# Antibody mutations against a DUF3806 domain-containing protein

The target is a DUF3806 domain-containing protein from an Acidobacteriota bacterium.

Target sequence: MNQLKAIEENAELVINGVGRMCGVQLDYDEKSVEWLDGYIKRNRKDFDEKTVEKMTNILGSFLGECIRRNFGGEWKISENGFGIIFDSKNAVYPFAKTEKHLRNGSEDSIVGLYKMIPVVFNK

Starting Fv, numbered sequentially along each chain: VH: DVQLQESGPSLVKPSQTLSLTCSVTGDSIRREPRSWIRKFPGNRLEYMGFVTYTGNARYNPSLKSRISITRDTSKNQYYLDLNSVTTEDTATYYCANHNLDYWGQGTLVTVSA VL: DIVLTQSPATLSVTPGNSVSLSCRASQSISDFLHWYQQKSHESPRLLIKYATTLESGIPSRFSGSGSGTDFTLSINSVETEDFGMYFCQQKERRIPTFGGGTKLEIK

The two are predicted to dock like this:
């Protein structure tokens, strides 16, 4: 299966599914990442293992697409996993970050990652 | 099919602003950053910068004081403005996707008195 | 800035023969090197990304090799449609830069 197509479809599920069900208009922007950070905070303790896996795929796809569409980079498999590669020294791993936020809480905040990208990567 | 098409004047006088439009069909400019590149006489290529649909832009430092890249998501278009042009800005201007895998046909802009 | 130096500037070849085009980076760029073809009156066309990965739809007679500072584009059994300009491009830094190009022409 084309993994990139699945990522785009999963990202659209956040806008058209989660956002619609929660009555929030979402887009691929920082404000929507902030809303999702709150969504994880409010709901993560109620998620079982299967739900964490599914939400990692869906929310990780959305986080990655927000990053790629606003800061650039390219989805690529590397030795450190599947992520968004900006150059030889700069990469982010949205699925891993999203999973950590779901499991560990705000110490691994997705909005923290998102806001650091233009500061750290000089983007 | 994704298509990018440059449009604008082919002749600009020195000290004026060069203004170009990239019209995108078959894809949304919301899907990735959109770039401008130019090719000078003598085949030298120069990446100029990109813009995102939310208005974030990043420019080649050599052009930073003169360049502006903007967009209009409702028209699915993005734009290049290059201020204070000289004859050294004569080039073929291309719009392209962020990863430079899709390019427009290019438009030659001559800067001449 | 990362400078890409392409050599030779012009390469004359008889169709059917094989050629190699060189691109050298002023500092290591790992495998963040891409190759483009541009024929007269056409836009650049991506051939190879990340030094070795052939783009979909590009003939298998094209191949890329190298990493770090020395990169090569090879064309096995050049065809008449292959004549034109070839550029390398790096994206190891935020702003891509291009090599000066190699003109592939009929001998």
């Amino acid at each position: 299966m084309n993994q990139l197509k699945a990522i785009e479809e999963n990202a659209e599920l956040v806008i058209n599914g989660v956002g619609r069900m929660c009555g929030v208009q979402l887009d691929y922007d920082e404000k929507s990442v902030e809303w999702l950070d709150g969504y994880i905070k409010r709901n993560r303790k109620d998620f079982d293992e299967k739900t964490v896996e599914k939400m990692t795929n869906i929310l990780g796809s959305f986080l990655g697409e927000c990053i790629r569409r606003n800061f650039g980079g390219e989805w690529k498999i590397s030795e450190n996993g599947f992520g968004i590669i900006f150059d030889s020294k700069n990469a982010v791993y949205p699925f891993a970050k999203t999973e950590k936020h779901l499991r560990n809480g705000s110490e691994d905040s997705i909005v923290g990652l998102y806001k650091m990208i233009p500061v750290v990567f000089n983007k | 099919d994704v298509q990018l098409q440059e449009s604008g004047p082919s002749l600009v006088k020195p000290s004026q602003t060069l203004s170009l439009t990239c019209s995108v069909t078959g894809d949304s400019i919301r899907r990735e950053p959109r770039s401008w590149i130019r090719k000078f006489p003598g085949n030298r290529l120069e990446y100029m910068g990109f813009v995102t649909y939310t208005g974030n832009a990043r420019y080649n430092p050599s052009l930073k004081s003169r360049i502006s890249i903007t967009r209009d998501t409702s028209k699915n278009q993005y734009y290049l403005d290059l201020n204070s042009v000289t004859t050294e800005d004569t080039a073929t201007y291309y719009c392209a996707n962020h990863n430079l895998d899709y390019w427009g046909q290019g438009t030659l802009v001559t800067v001449s008195a | 800035d990362i400078v890409l130096t392409q050599s030779p500037a012009t390469l004359s070849v008889t169709p059917g023969n094989s050629v190699s085009l060189s691109c050298r980076a002023s500092q290591s760029i790992s495998d963040f090197l891409h190759w483009y073809q541009q024929k007269s009156h056409e836009s650049p066309r991506l051939l190879i990304k990340y030094a070795t990965t052939l783009e979909s739809g590009i003939p298998s007679r094209f191949s890329g090799s190298g990493s770090g500072t020395d990169f090569t584009l090879s064309i096995n059994s050049v065809e008449t449609e292959d004549f034109g300009m070839y550029f390398c491009q790096q994206k190891e830094r935020r702003i891509p830069t291009f090599g000066g190009g190699t003109k592939l022409e009929i001998k």

The structures and binding effects described here are computed predictions, not measurements.

## VL R93S

Problem: Estimate whether VL R93S improves, impairs, or maintains binding.

Solution: Likely improves, so this variant becomes the reference, the best design so far. Neither side chain at this CDR-L3 position touches the target steadily, and neighbouring VL R94 loses its contacts with target N122. The contacts do not explain the gain.

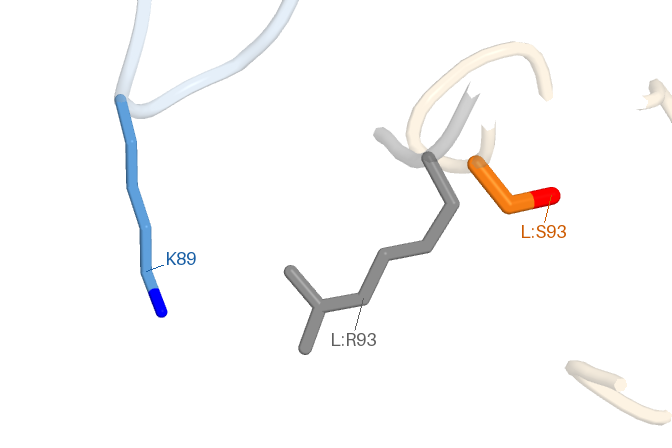
VL R93S near target K89, with the old side chain gray, the new one orange and target residues blue. Only one of the repeated predictions is pictured each time, with dashes for its possible hydrogen bonds; the text goes by what most predictions agree on, which may be fewer bonds.

## VH N99T

Problem: Categorise VH N99T: predicted to be affinity-enhancing, affinity-reducing, or affinity-neutral?

Solution: Affinity-neutral in the model, so the reference stays. In CDR-H3, asparagine grazes target G73 and E74, while threonine rests against E74 without apparent benefit.

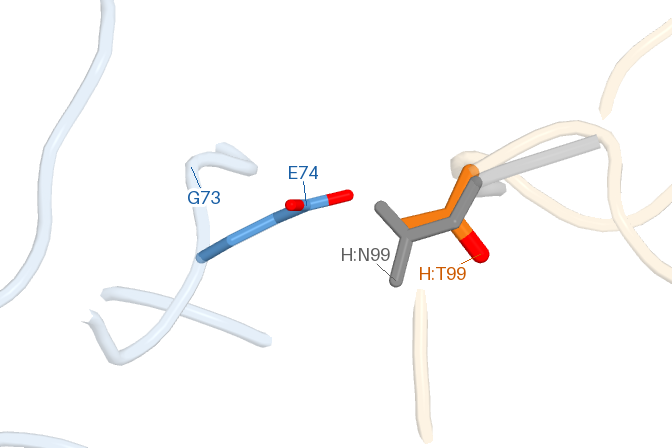
VH N99T with target G73 and E74.

## VH R31K/T54N

Problem: Does the VH R31K/T54N variant gain or lose predicted affinity?

Solution: Neither; predicted affinity is about unchanged, and the reference stays. In CDR-H1, lysine preserves arginine's salt bridge to target E8 and backbone hydrogen bond to R68. In CDR-H2, asparagine keeps threonine's hydrogen bond to target N70 and adds one involving the backbone. Nearby, VH Y53 trades a hydrogen bond to target Y28 for one to R69.

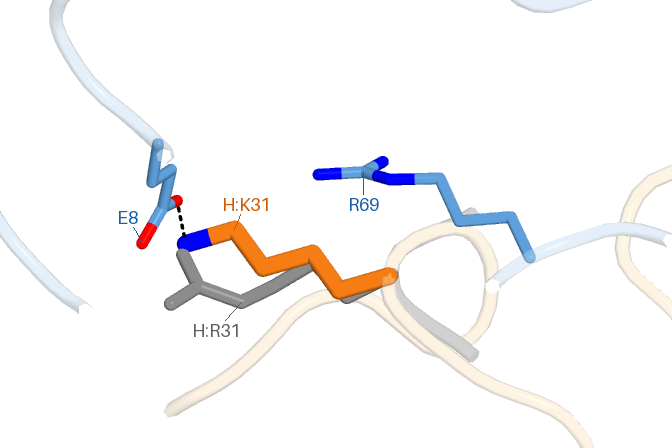
VH R31K with target E8 and R69.

## VL S30D/F32D

Problem: In what direction, if any, would VL S30D/F32D move predicted binding?

Solution: Sharply downward in the model, and the pair is dropped. In the reference's CDR-L1, S30 brushes target S88, and F32 lies against target I85, D87 and S88. The variant cannot be placed reliably, so its contacts are unknown. Losing the ring and bringing acids near D87 are both plausible causes.

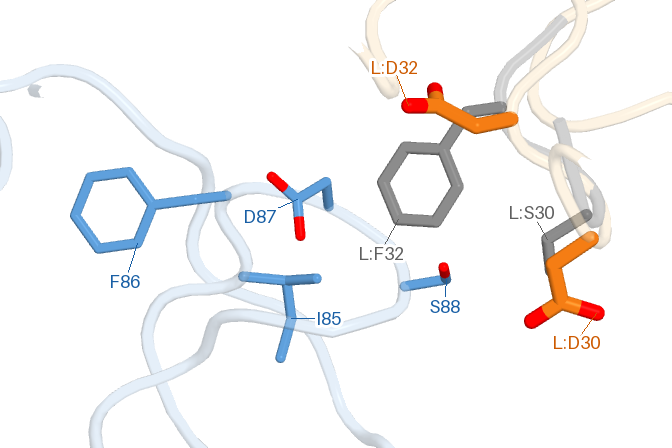
VL S30D/F32D with target I85, F86, D87 and S88.

## VH T54N/H98Y

Problem: Does VH T54N/H98Y bring about stronger predicted binding than the reference?

Solution: Yes, stronger binding is predicted, and both mutations carry forward. VH N54 again adds a backbone hydrogen bond with target N70, while VH Y53 loses its bond to target Y28. In CDR-H3, tyrosine replaces histidine against target G72, where the absent side chain may leave room for a broader ring. Neither mutation is tested alone, so the credit belongs to the pair.

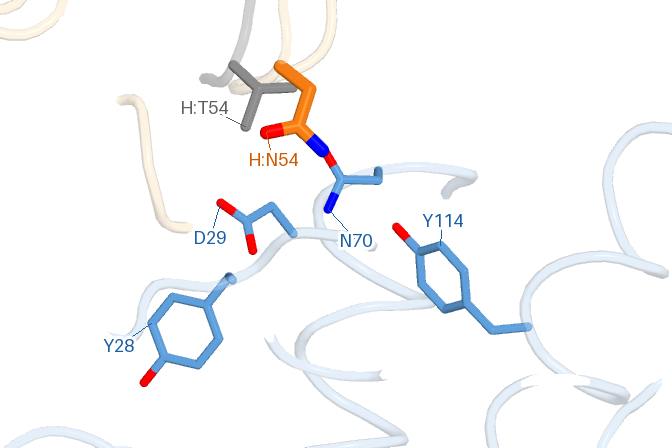
VH T54N with target Y28, D29, N70 and Y114.

## VH T52V

Problem: Quick sanity check on VH T52V: gain, loss, or wash?

Solution: A predicted gain, giving a new reference. Both residues sit against target N70. Valine has threonine's shape with a methyl replacing the hydroxyl, which may suit a position that packs without hydrogen bonding. Elsewhere, VL R94 regains its hydrogen bond to the target N122 backbone, and VH N54 keeps only its backbone-mediated bond to N70.

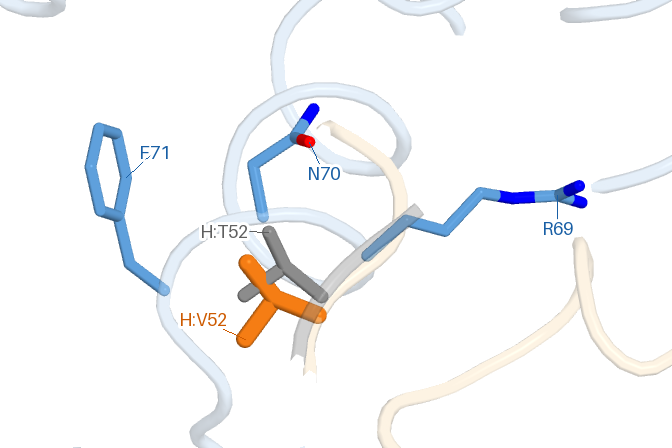
VH T52V with target R69, N70 and F71.

## VH R31E

Problem: Estimate whether VH R31E improves, impairs, or maintains binding.

Solution: Likely impairs, and severely, so R31 stays. The backbone bond to target R68 survives, but the salt bridge to E8 disappears, and VH P33 loses contact with target R69. Placing an acid near E8 probably costs more than removing a like charge near R69 saves.

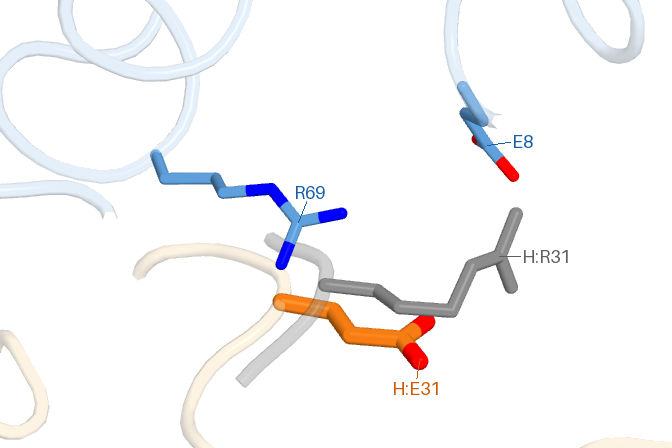
VH R31E with target E8 and R69.

## VH N54R/VL K91Q

Problem: Categorise VH N54R/VL K91Q: predicted to be affinity-enhancing, affinity-reducing, or affinity-neutral?

Solution: Affinity-reducing in the model, so neither is kept. Arginine gives up asparagine's contacts with target N70 for a salt bridge to D29. In CDR-L3, glutamine exchanges lysine's salt bridge to target E74 for a hydrogen bond to the F86 backbone. Either trade could account for the loss.

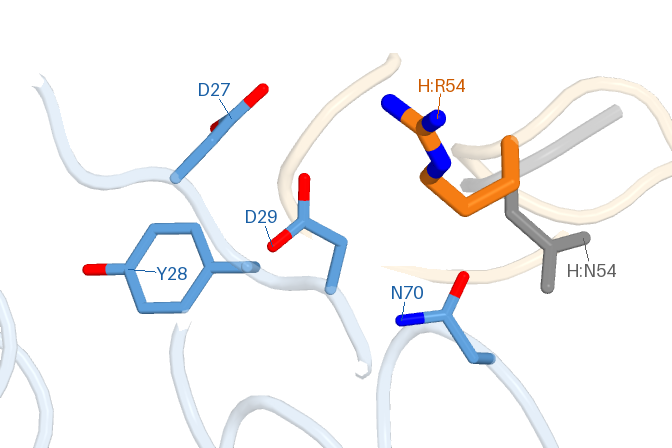
VH N54R with target D27, Y28, D29 and N70.

## VL D31E

Problem: Does the VL D31E variant gain or lose predicted affinity?

Solution: Neither; predicted affinity holds roughly level, and D31 stays. This CDR-L1 aspartate hardly reaches target K76, whereas the longer glutamate forms a salt bridge. The cost of shedding water and immobilising flexible side chains may offset the attraction.

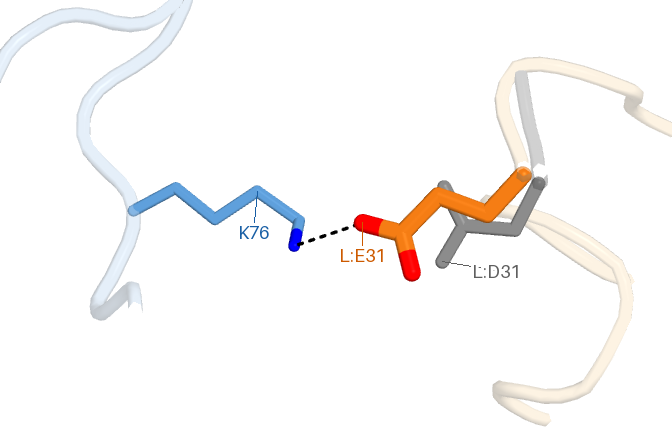
VL D31E with target K76.

## VH R31Q

Problem: In what direction, if any, would VH R31Q move predicted binding?

Solution: Downward in the model, so the reference stands. Glutamine keeps the backbone bond to target R68 and hydrogen bonds to R69, but forfeits the E8 salt bridge. The loss is milder than with glutamate, suggesting that charge matters here: positive is favoured, neutral costs something, and negative costs more.

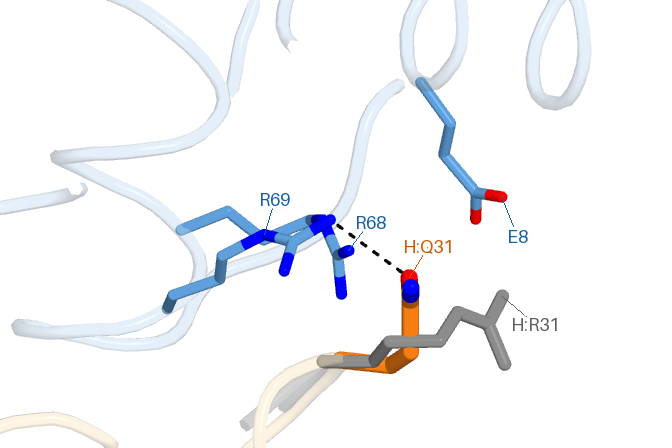
VH R31Q with target E8, R68 and R69.

## VH R30F

Problem: Does VH R30F bring about stronger predicted binding than the reference?

Solution: No, predicted binding weakens, and R30 stays. This CDR-H1 position keeps its backbone hydrogen bond to target R69 but loses the salt bridge to D27. The ring finds no new packing, which probably leaves that loss uncompensated.

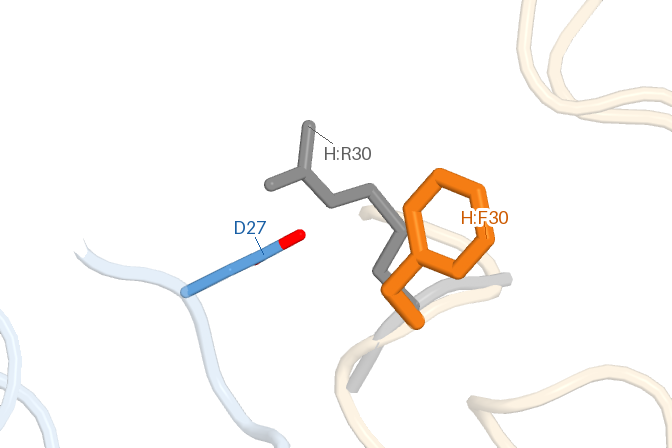
VH R30F with target D27.

## VH N54L/VL F32D

Problem: Quick sanity check on VH N54L/VL F32D: gain, loss, or wash?

Solution: A large predicted loss, and the pair is discarded. Leucine leaves target N70 to lean on D29, while aspartate loses the ring's packing against target I85, D87 and S88. VH Y53 switches its backbone hydrogen bond from target R69 to Y28, and the salt bridge between VL K49 and target E74 breaks. Both variants containing VL F32D fare badly, which casts suspicion on it without isolating it.

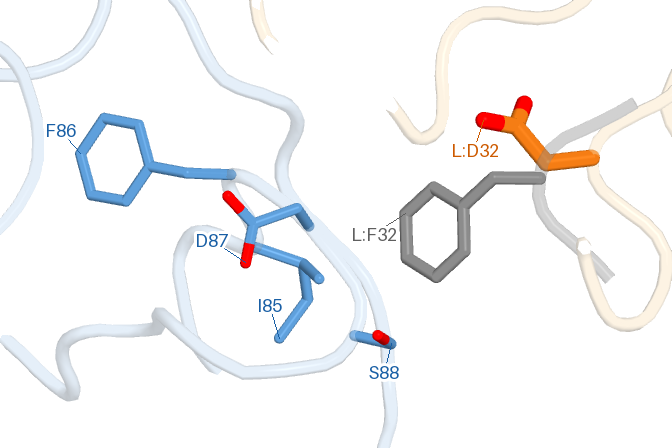
VL F32D with target I85, F86, D87 and S88.

## VH R31D/V52L

Problem: Estimate whether VH R31D/V52L improves, impairs, or maintains binding.

Solution: Likely impairs, by a wide margin, so the reference stays. Aspartate retains the backbone bond to target R68 but loses the E8 salt bridge. Leucine touches target F71 as well as N70. The result resembles VH R31E, making the acid a likely cause, though leucine's own effect is unknown.

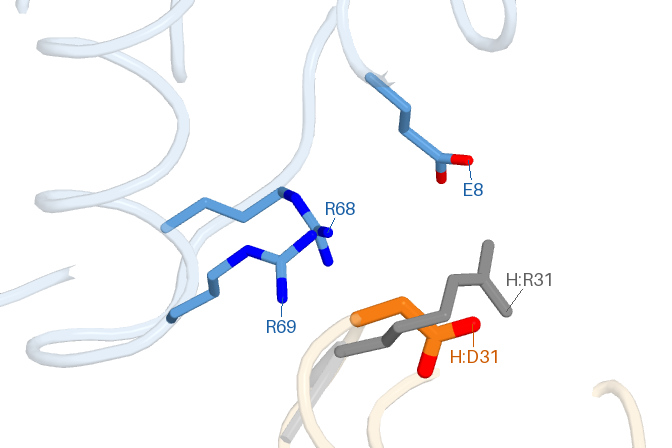
VH R31D with target E8, R68 and R69.

## VH E32G/R58Y

Problem: Categorise VH E32G/R58Y: predicted to be affinity-enhancing, affinity-reducing, or affinity-neutral?

Solution: Affinity-enhancing in the model, and both are kept. Glycine, like glutamate, only skims target R68 and R69. In CDR-H2, tyrosine loses arginine's hydrogen bond to the target K123 backbone and makes no lasting contact. VH R30 now rests on target Y28, while VH P33 leaves R69. Glycine may let CDR-H1 settle differently, but the contacts offer no clear explanation.

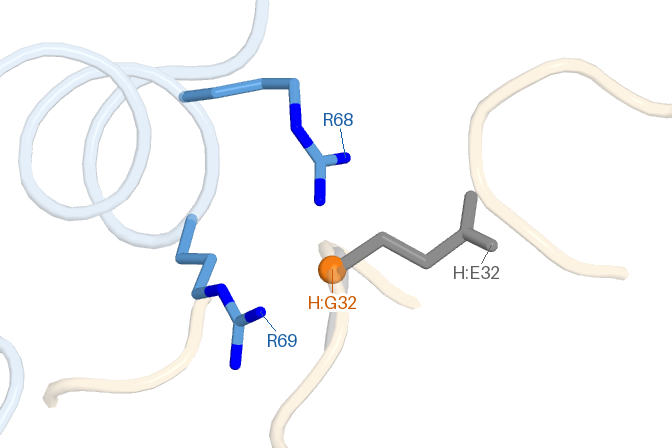
VH E32G with target R68 and R69.

## What the target wants

The best design combines VL R93S with VH E32G/T52V/T54N/R58Y/H98Y and is predicted to bind far better than the start.

Final Fv: VH: DVQLQESGPSLVKPSQTLSLTCSVTGDSIRRGPRSWIRKFPGNRLEYMGFVVYNGNAYYNPSLKSRISITRDTSKNQYYLDLNSVTTEDTATYYCANYNLDYWGQGTLVTVSA VL: DIVLTQSPATLSVTPGNSVSLSCRASQSISDFLHWYQQKSHESPRLLIKYATTLESGIPSRFSGSGSGTDFTLSINSVETEDFGMYFCQQKESRIPTFGGGTKLEIK

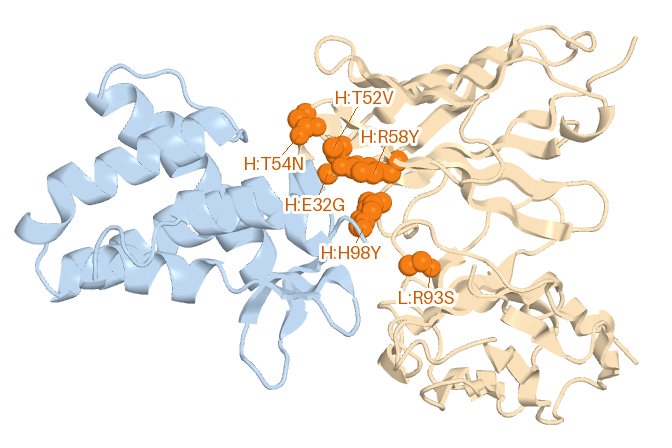
The final complex, with the target pale blue, the binder pale orange and mutated side chains as orange spheres.

The predictions favour positive side chains at VH 30, facing target D27 and E12, and at VH 31, facing E8. Around target N70, they favour a compact nonpolar valine at VH 52 and are compatible with a hydrogen-bonding asparagine at VH 54. Aromatic rings supply much of the packing: VH Y53 on target D27, Y28 and R69, VH Y98 on G72, and VL F32 on I85, D87 and S88. VL K49 and Y50 hold target E74, and VL E92 hydrogen bonds to S88, though these three and VH Y53 are never varied.

The predictions argue against removing the positive charge at VH 30 or 31, and especially against an acid at VH 31. Less directly, they disfavour aspartate at VL 32 and longer VH 54 side chains that abandon target N70. A new salt bridge alone does not guarantee a predicted gain.